Biochemist: The target is an ImmA/IrrE family metallo-endopeptidase from Lactiplantibacillus plantarum.

Target sequence: MNVQFNNLGSNIYGYNNNSHRIPMIVINNTIDERTQDGVCYHEIFHIRHHKGFNTQFFAINTTSFLSDDNETEANKFMLAMLKEEYGWSKQEDVLDFLDFFKLPHELASLI

Starting minibinder: MRLPLSRRLGEMSDAEAEEFVSSVYRRFVRAQGGGDSETLARDAALVAASVVQAVRVRLAQRQ

The predicted pose of the binder on its target:
């Protein structure tokens, strides 16, 4: 797996290319470091579970998070990893958790 | 103040970090109702190696 951290502008958290012999992930290095952790986990899930697909993880506009089963799976794995980092428990505020990682509040439904 | 997981993983050996990620992955898959033990172990190892690689690349770029 090739891993790169590059400036992707303001609209893309990261992307993967899983169509070739050696898969690649690219993580936007202009976003918060805690968000970059989540993006890594999201893209790695795609590389390992969604072979033959190339996907882009868009930074927030509200249109892409909830309509695709593959994206939902990748986001659930991302959130599972971030819960370990945060020490998440059900007593804690979901929106504080998402704010800590600078992730969209639309993800609250997956927590 | 909580530390980012990539920092914590960066301070572990590769074996320790891979076991940590593998255990999170296995717990995640079992919570989704999936996975036989052989497929789960293989997938957990691949995911864990990939996460540790990404962490090592990220930390190397910060020099």
């Amino acid at each position: 797996m090739n891993v790169q951290f590059n400036n992707l502008g303001s609209n893309i958290y990261g992307y993967n290319n899983n169509s070739h012999r050696i898969p690649m992930i690219v993580i936007n290095n202009t976003i918060d470091e805690r968000t970059q952790d989540g993006v890594c986990y999201h893209e790695i899930f795609h590389i390992r579970h969604h072979k033959g697909f190339n996907t882009q993880f868009f930074a927030i506009n509200t249109t892409s998070f909830l309509s695709d089963d593959n994206e939902t799976e990748a986001n659930k794995f991302m959130l599972a990893m971030l819960k370990e980092e945060y020490g998440w428990s059900k007593q804690e505020d979901v929106l504080d958790f998402l704010d800590f990682f600078k992730l969209p509040h639309e993800l609250a439904s997956l927590i | 103040m909580r530390l980012p997981l990539s920092r914590r993983l960066g301070e572990m050996s590769d074996a320790e970090a891979e076991e940590f990620v593998s255990s999170v992955y296995r717990r995640f898959v079992r919570a989704q109702g999936g996975g036989d033990s052989e497929t789960l172990a293989r997938d957990a190892a691949l995911v864990a190696a990939s996460v540790v690689q990404a962490v090592r690349v990220r930390l190397a770029q910060r020099q």

Structural biologist: Every structure and outcome here is a computed prediction, not an experimental measurement.

Biochemist: What does L3Y do in the binder's N-terminal loop?

Structural biologist: It is favored by the calculation and becomes the baseline. Leucine only grazed target E85, whereas tyrosine packs against target W88, E92, F97 and F100, a largely aromatic patch that plausibly suits a ring. The pose also shifts, bringing binder L9 onto target Y41 and binder F20 onto target M81 and E84, so the benefit may be partly indirect.

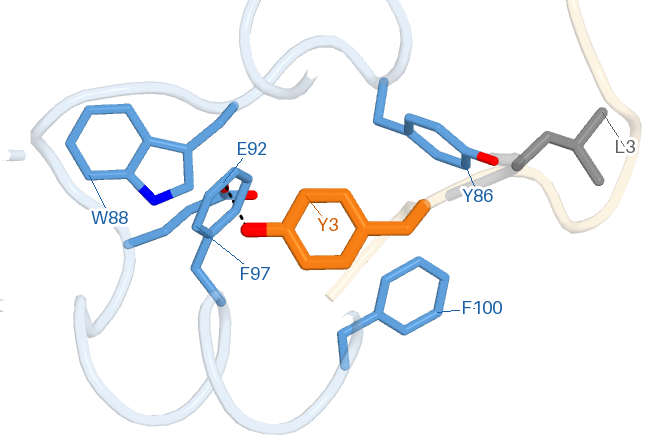
L3Y, with the old side chain gray, the new one orange, and target residues including W88, E92, F97 and F100 blue. Here and below, any dashes link polar atoms that lie close in one sampled model; some don't hold up in repeat predictions, and the text doesn't count them.

Biochemist: What about S6A/L9V/F28P/R62N?

Structural biologist: That is predicted to weaken binding greatly. Binder F28, in the first helix, lay against target F45, E73, K76 and F77; proline loses these contacts and may distort the helix. The binder also gives up L9's packing on target Y41 and R62's salt bridge to target E33, so the blame cannot be apportioned.

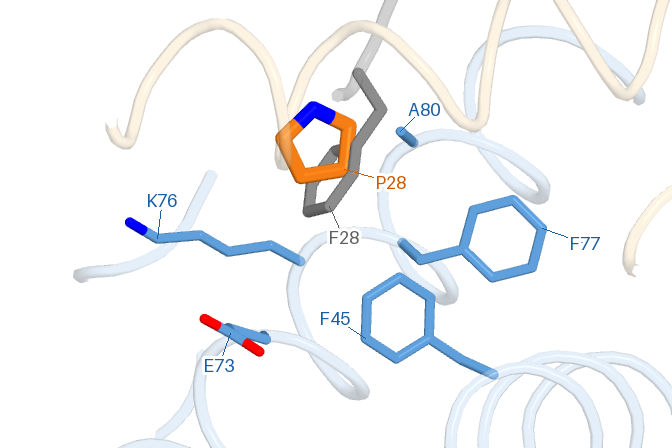
F28P beside target F45, E73, K76 and F77.

Biochemist: And P4S/R8V/Y25M?

Structural biologist: The calculation strongly disfavors it. In the first helix, binder Y25 packed on target F45 and F77 and hydrogen-bonded to target H49. Methionine keeps only F77, and the pose moves. Losing the ring is a likely cause, since the two replaced loop residues made only glancing contact.

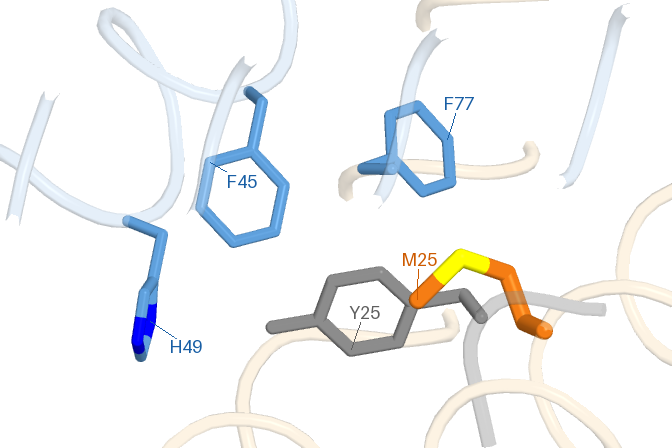
Y25M with target F45, H49 and F77.

Biochemist: How does F20G/Y25F/L46F/Q61R fare?

Structural biologist: It is predicted to weaken binding. Glycine removes binder F20's packing on target M81, E84 and E85, and tends to destabilize helices. Binder F25 retains target F45 and F77 but cannot hydrogen-bond to H49. Binder F46 adds packing on target I47 and R48, apparently too little to compensate.

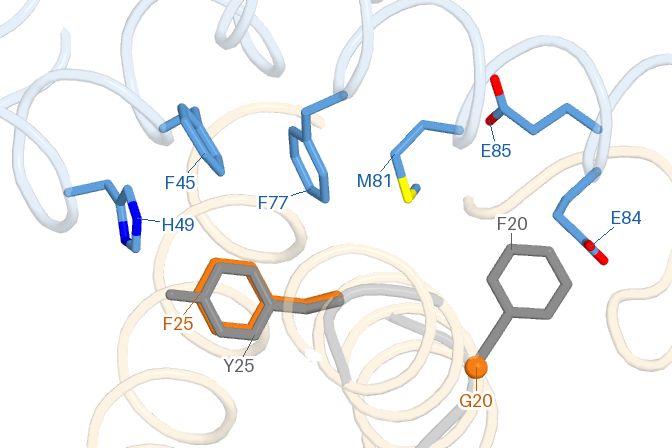
Y25F and F20G with target F45, H49, F77, M81, E84 and E85.

Biochemist: What happens with Y3M/R8K/V51F?

Structural biologist: This design is disfavored. Methionine largely gives up binder Y3's hold on the aromatic patch, and the pose shifts. In the second helix, binder F51 adds target C40 to valine's contacts with target Y41 and I44, but its own effect cannot be separated out.

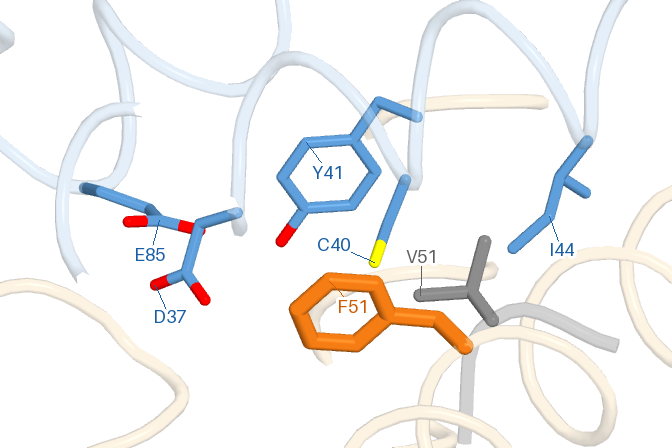
V51F near target C40, Y41 and I44.

Biochemist: And L5M alone?

Structural biologist: Binding is predicted to weaken. Binder L5 had no stable contact in the baseline, while methionine packs on target E84 and E85 and hydrogen-bonds to E85 through its backbone. Those gains leave the outcome unexplained.

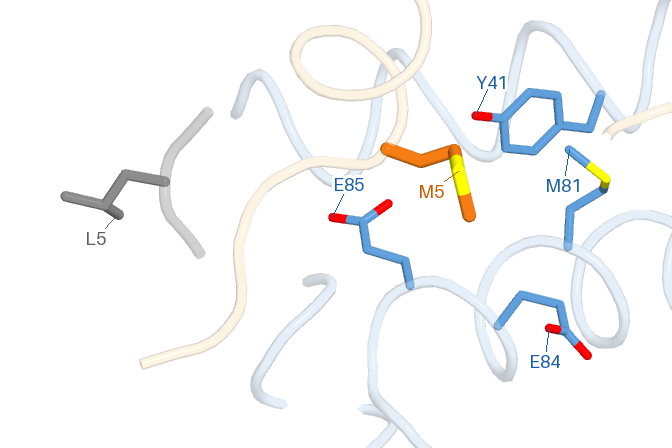
L5M near target E84 and E85.

Biochemist: What does V21L do in the first helix?

Structural biologist: It is strongly disfavored by the calculation. Valine sat against target M81, which leucine only brushes. The pose shifts, and binder L9 and F20 lose packing too. I infer that the longer side chain fits poorly here and displaces the helix.

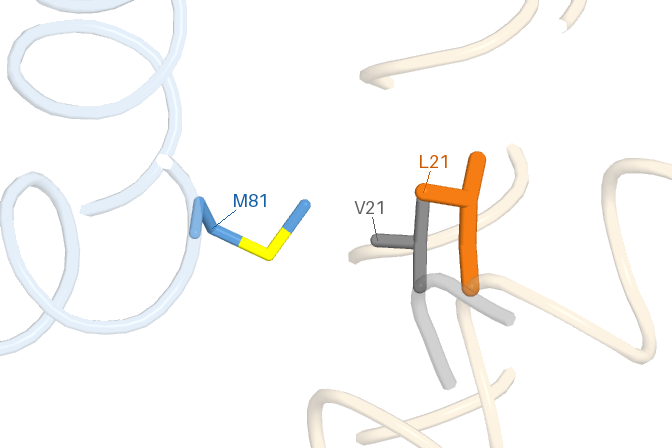
V21L next to target M81.

Biochemist: How about L5M/Y25F/G35V/S50D?

Structural biologist: This combination is predicted to strengthen binding and becomes the baseline. In the second helix, binder D50 replaces serine's hydrogen bond to target R48 with a salt bridge, pairing opposite charges. Binder F25 packs on target H49 as well as F45 and F77, and binder V29 also settles against H49. Binder V35 grazes H49, while M5 has no lasting contact. No substitution can claim the gain alone.

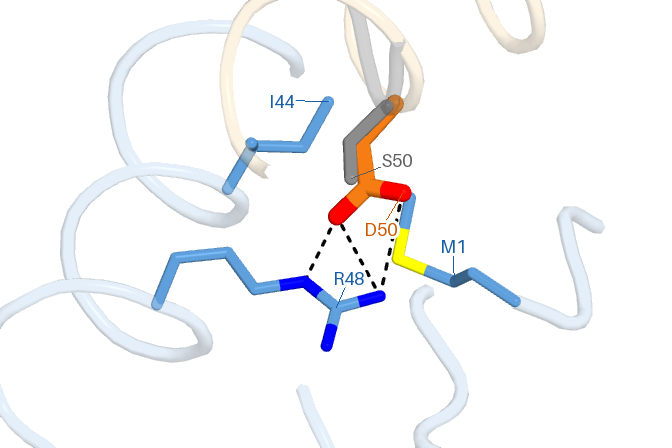
S50D with target M1, I44 and R48.

Biochemist: Next, R2H/P4S/R62Q?

Structural biologist: The calculation favors it, so all three join the baseline. Near the binder's C-terminus, Q62 trades arginine's salt bridge to target E33 for a hydrogen bond to target Q36, while still packing on E33. Binder H2 and S4 make little or no contact, and the reason for the gain is unclear.

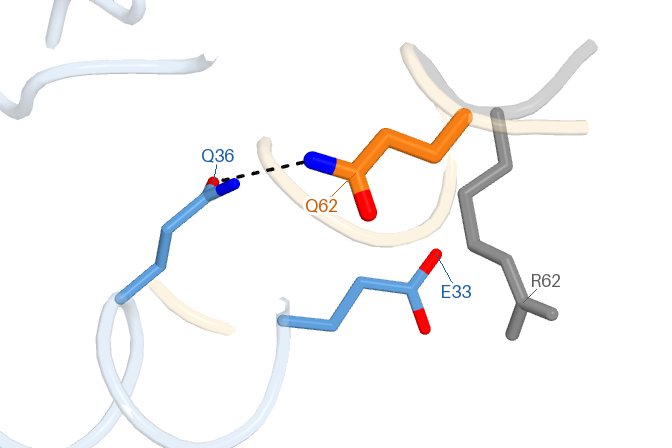
R62Q beside target E33 and Q36.

Biochemist: What comes of R8N/V21Y/F25I/R58K?

Structural biologist: Predicted binding weakens sharply. Binder I25 keeps only target F77, and N8 loses arginine's packing on target E85 and Y86. Binder K58 retains the salt bridge to target D37 but not to E33. Binder Y21 gains a hydrogen bond to target E85, yet the pose shifts, as it did with leucine there, perhaps again because of bulk.

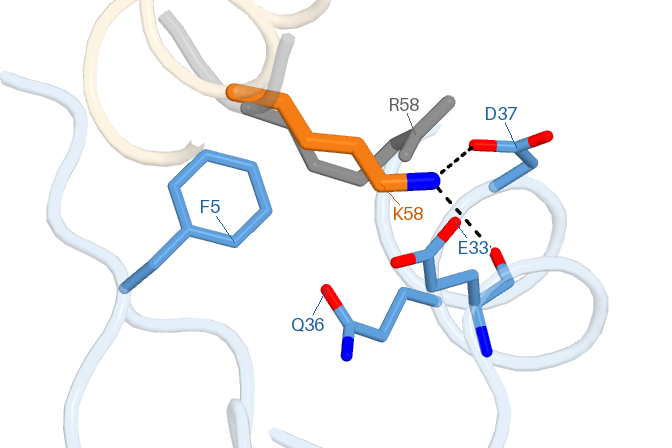
R58K with target F5, E33, Q36 and D37.

Biochemist: And H2R/Y3L/F25Y/A54V?

Structural biologist: It is disfavored, although binder R2 gains a salt bridge to target E92 and V54 adds target F5 to alanine's contacts with target V3 and C40. Binder Y3 had already lost its steady contacts in this baseline. Restoring binder Y25 exchanges packing on target H49 for a hydrogen bond, which may contribute.

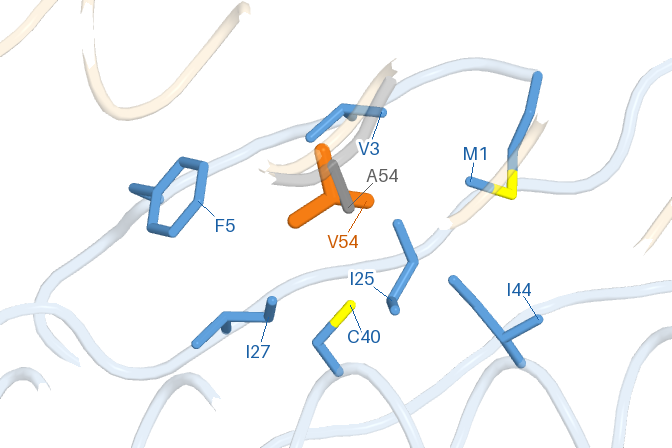
A54V among target V3, F5 and C40.

Biochemist: What does A54L do by itself?

Structural biologist: It is predicted to weaken binding. From the second helix, leucine reaches the same target V3 and C40 as alanine, while binder S6 and R8 lose their packing on target Y86. The extra bulk may disturb how the binder sits.

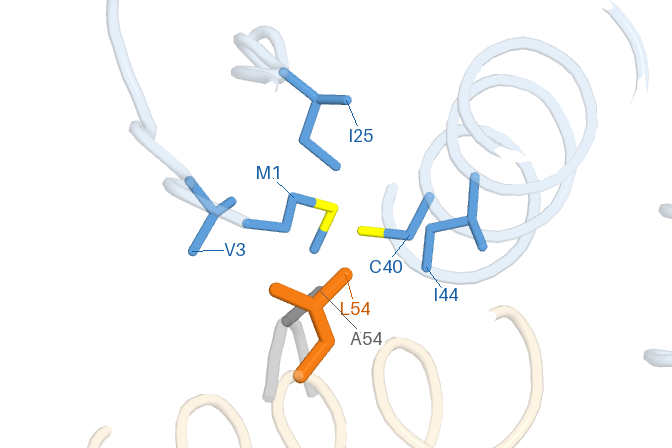
A54L near target V3 and C40.

Biochemist: How does F25Y/F28Y/D43E/V51I compare?

Structural biologist: The calculation disfavors it. Binder Y28 gains a hydrogen bond to the backbone of target E73, I51 additionally reaches target F77, and E43 preserves the hydrogen bond to target H49. However, binder positions 25 and 35 stop packing on H49, possibly offsetting those gains.

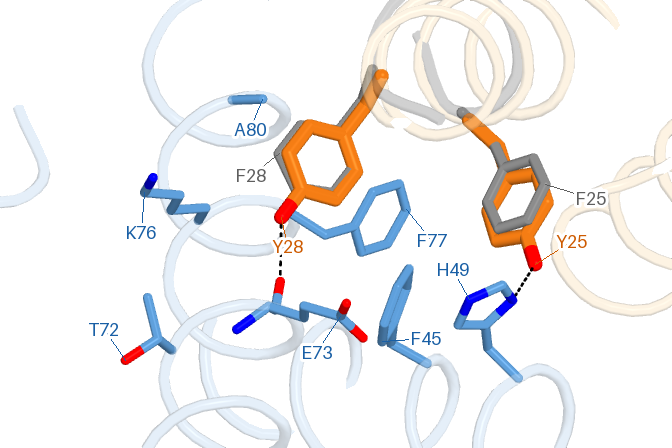
F28Y and F25Y with target F45, H49, E73, K76 and F77.

Biochemist: What about M1Y/R8N/F20G/A54M?

Structural biologist: A large loss of binding is predicted. Binder M54 reaches beyond alanine to target F5 and Y41, but N8 and G20 abandon the surface around target E85, and binder S6 and L9 lose contacts too. Stripping that side of the interface probably matters.

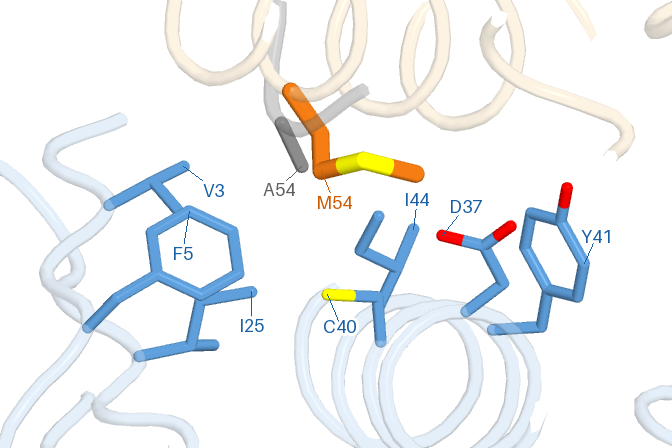
A54M among target V3, F5, C40 and Y41.

Biochemist: And F25Y on its own?

Structural biologist: It is disfavored by the calculation. Tyrosine hydrogen-bonds to target H49 instead of packing on it. Binder V35 and D43 lose their contacts with H49, and binder V29 leaves target F45. In this baseline, the hydroxyl seems to cost more among its neighbors than it contributes.

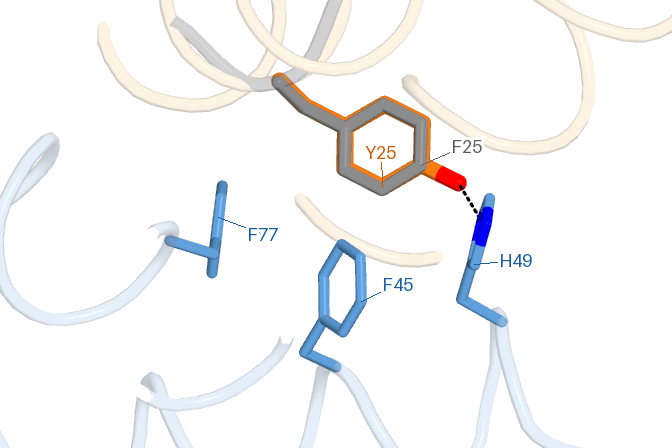
F25Y with target F45, H49 and F77.

Biochemist: What happens with V21L/F28L/Q61R?

Structural biologist: The calculation strongly disfavors it and cannot place the binder reliably, so new contacts cannot be read. V21L was already damaging alone in an earlier baseline, and removing binder F28's ring from target F45 and F77 may compound that.

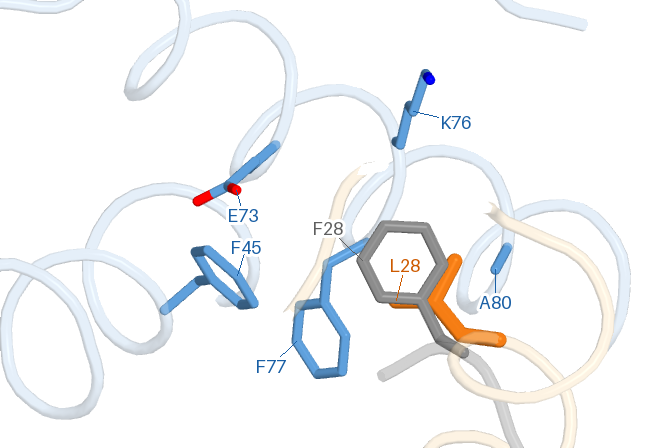
F28L with target F45, E73, K76 and F77.

Biochemist: Which design is best overall?

Structural biologist: The one carrying R2H/L3Y/P4S/L5M/Y25F/G35V/S50D/R62Q. It is strongly favored over the start, with a confidently predicted interface.

Final sequence: MHYSMSRRLGEMSDAEAEEFVSSVFRRFVRAQGGVDSETLARDAALVAADVVQAVRVRLAQQQ

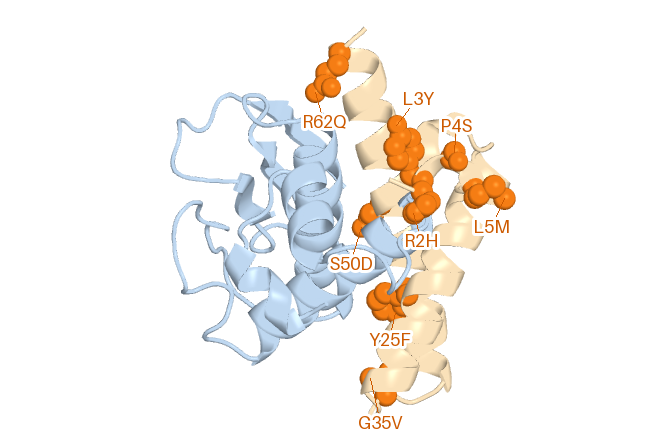
The final complex, with the target pale blue, the binder pale orange and the changed side chains as orange spheres.

Biochemist: So what does this target want from a binder?

Structural biologist: The predictions favor a hydrophobic core with charge pairs around it. In the binder's first helix, they favor phenylalanines at 25 and 28 against target F45 and F77, with F20 and a compact V21 against target M81. In the second, binder V47 and V51 cover target I44, and a small A54 faces target V3 and C40.

Around these, the favored design pairs binder R27 with target E84, binder D50 with target R48, and binder R58 with target E33 and D37. Binder S6, R8 and L9 hold the loop against target E85, Y86 and Y41, whereas binder Y3 helped early but has no steady final contact.

The predictions argue against enlarging binder positions 21 or 54 and against restoring the hydroxyl at 25. They also disfavor removing the rings at 20, 25 or 28, though that evidence comes only from combined substitutions.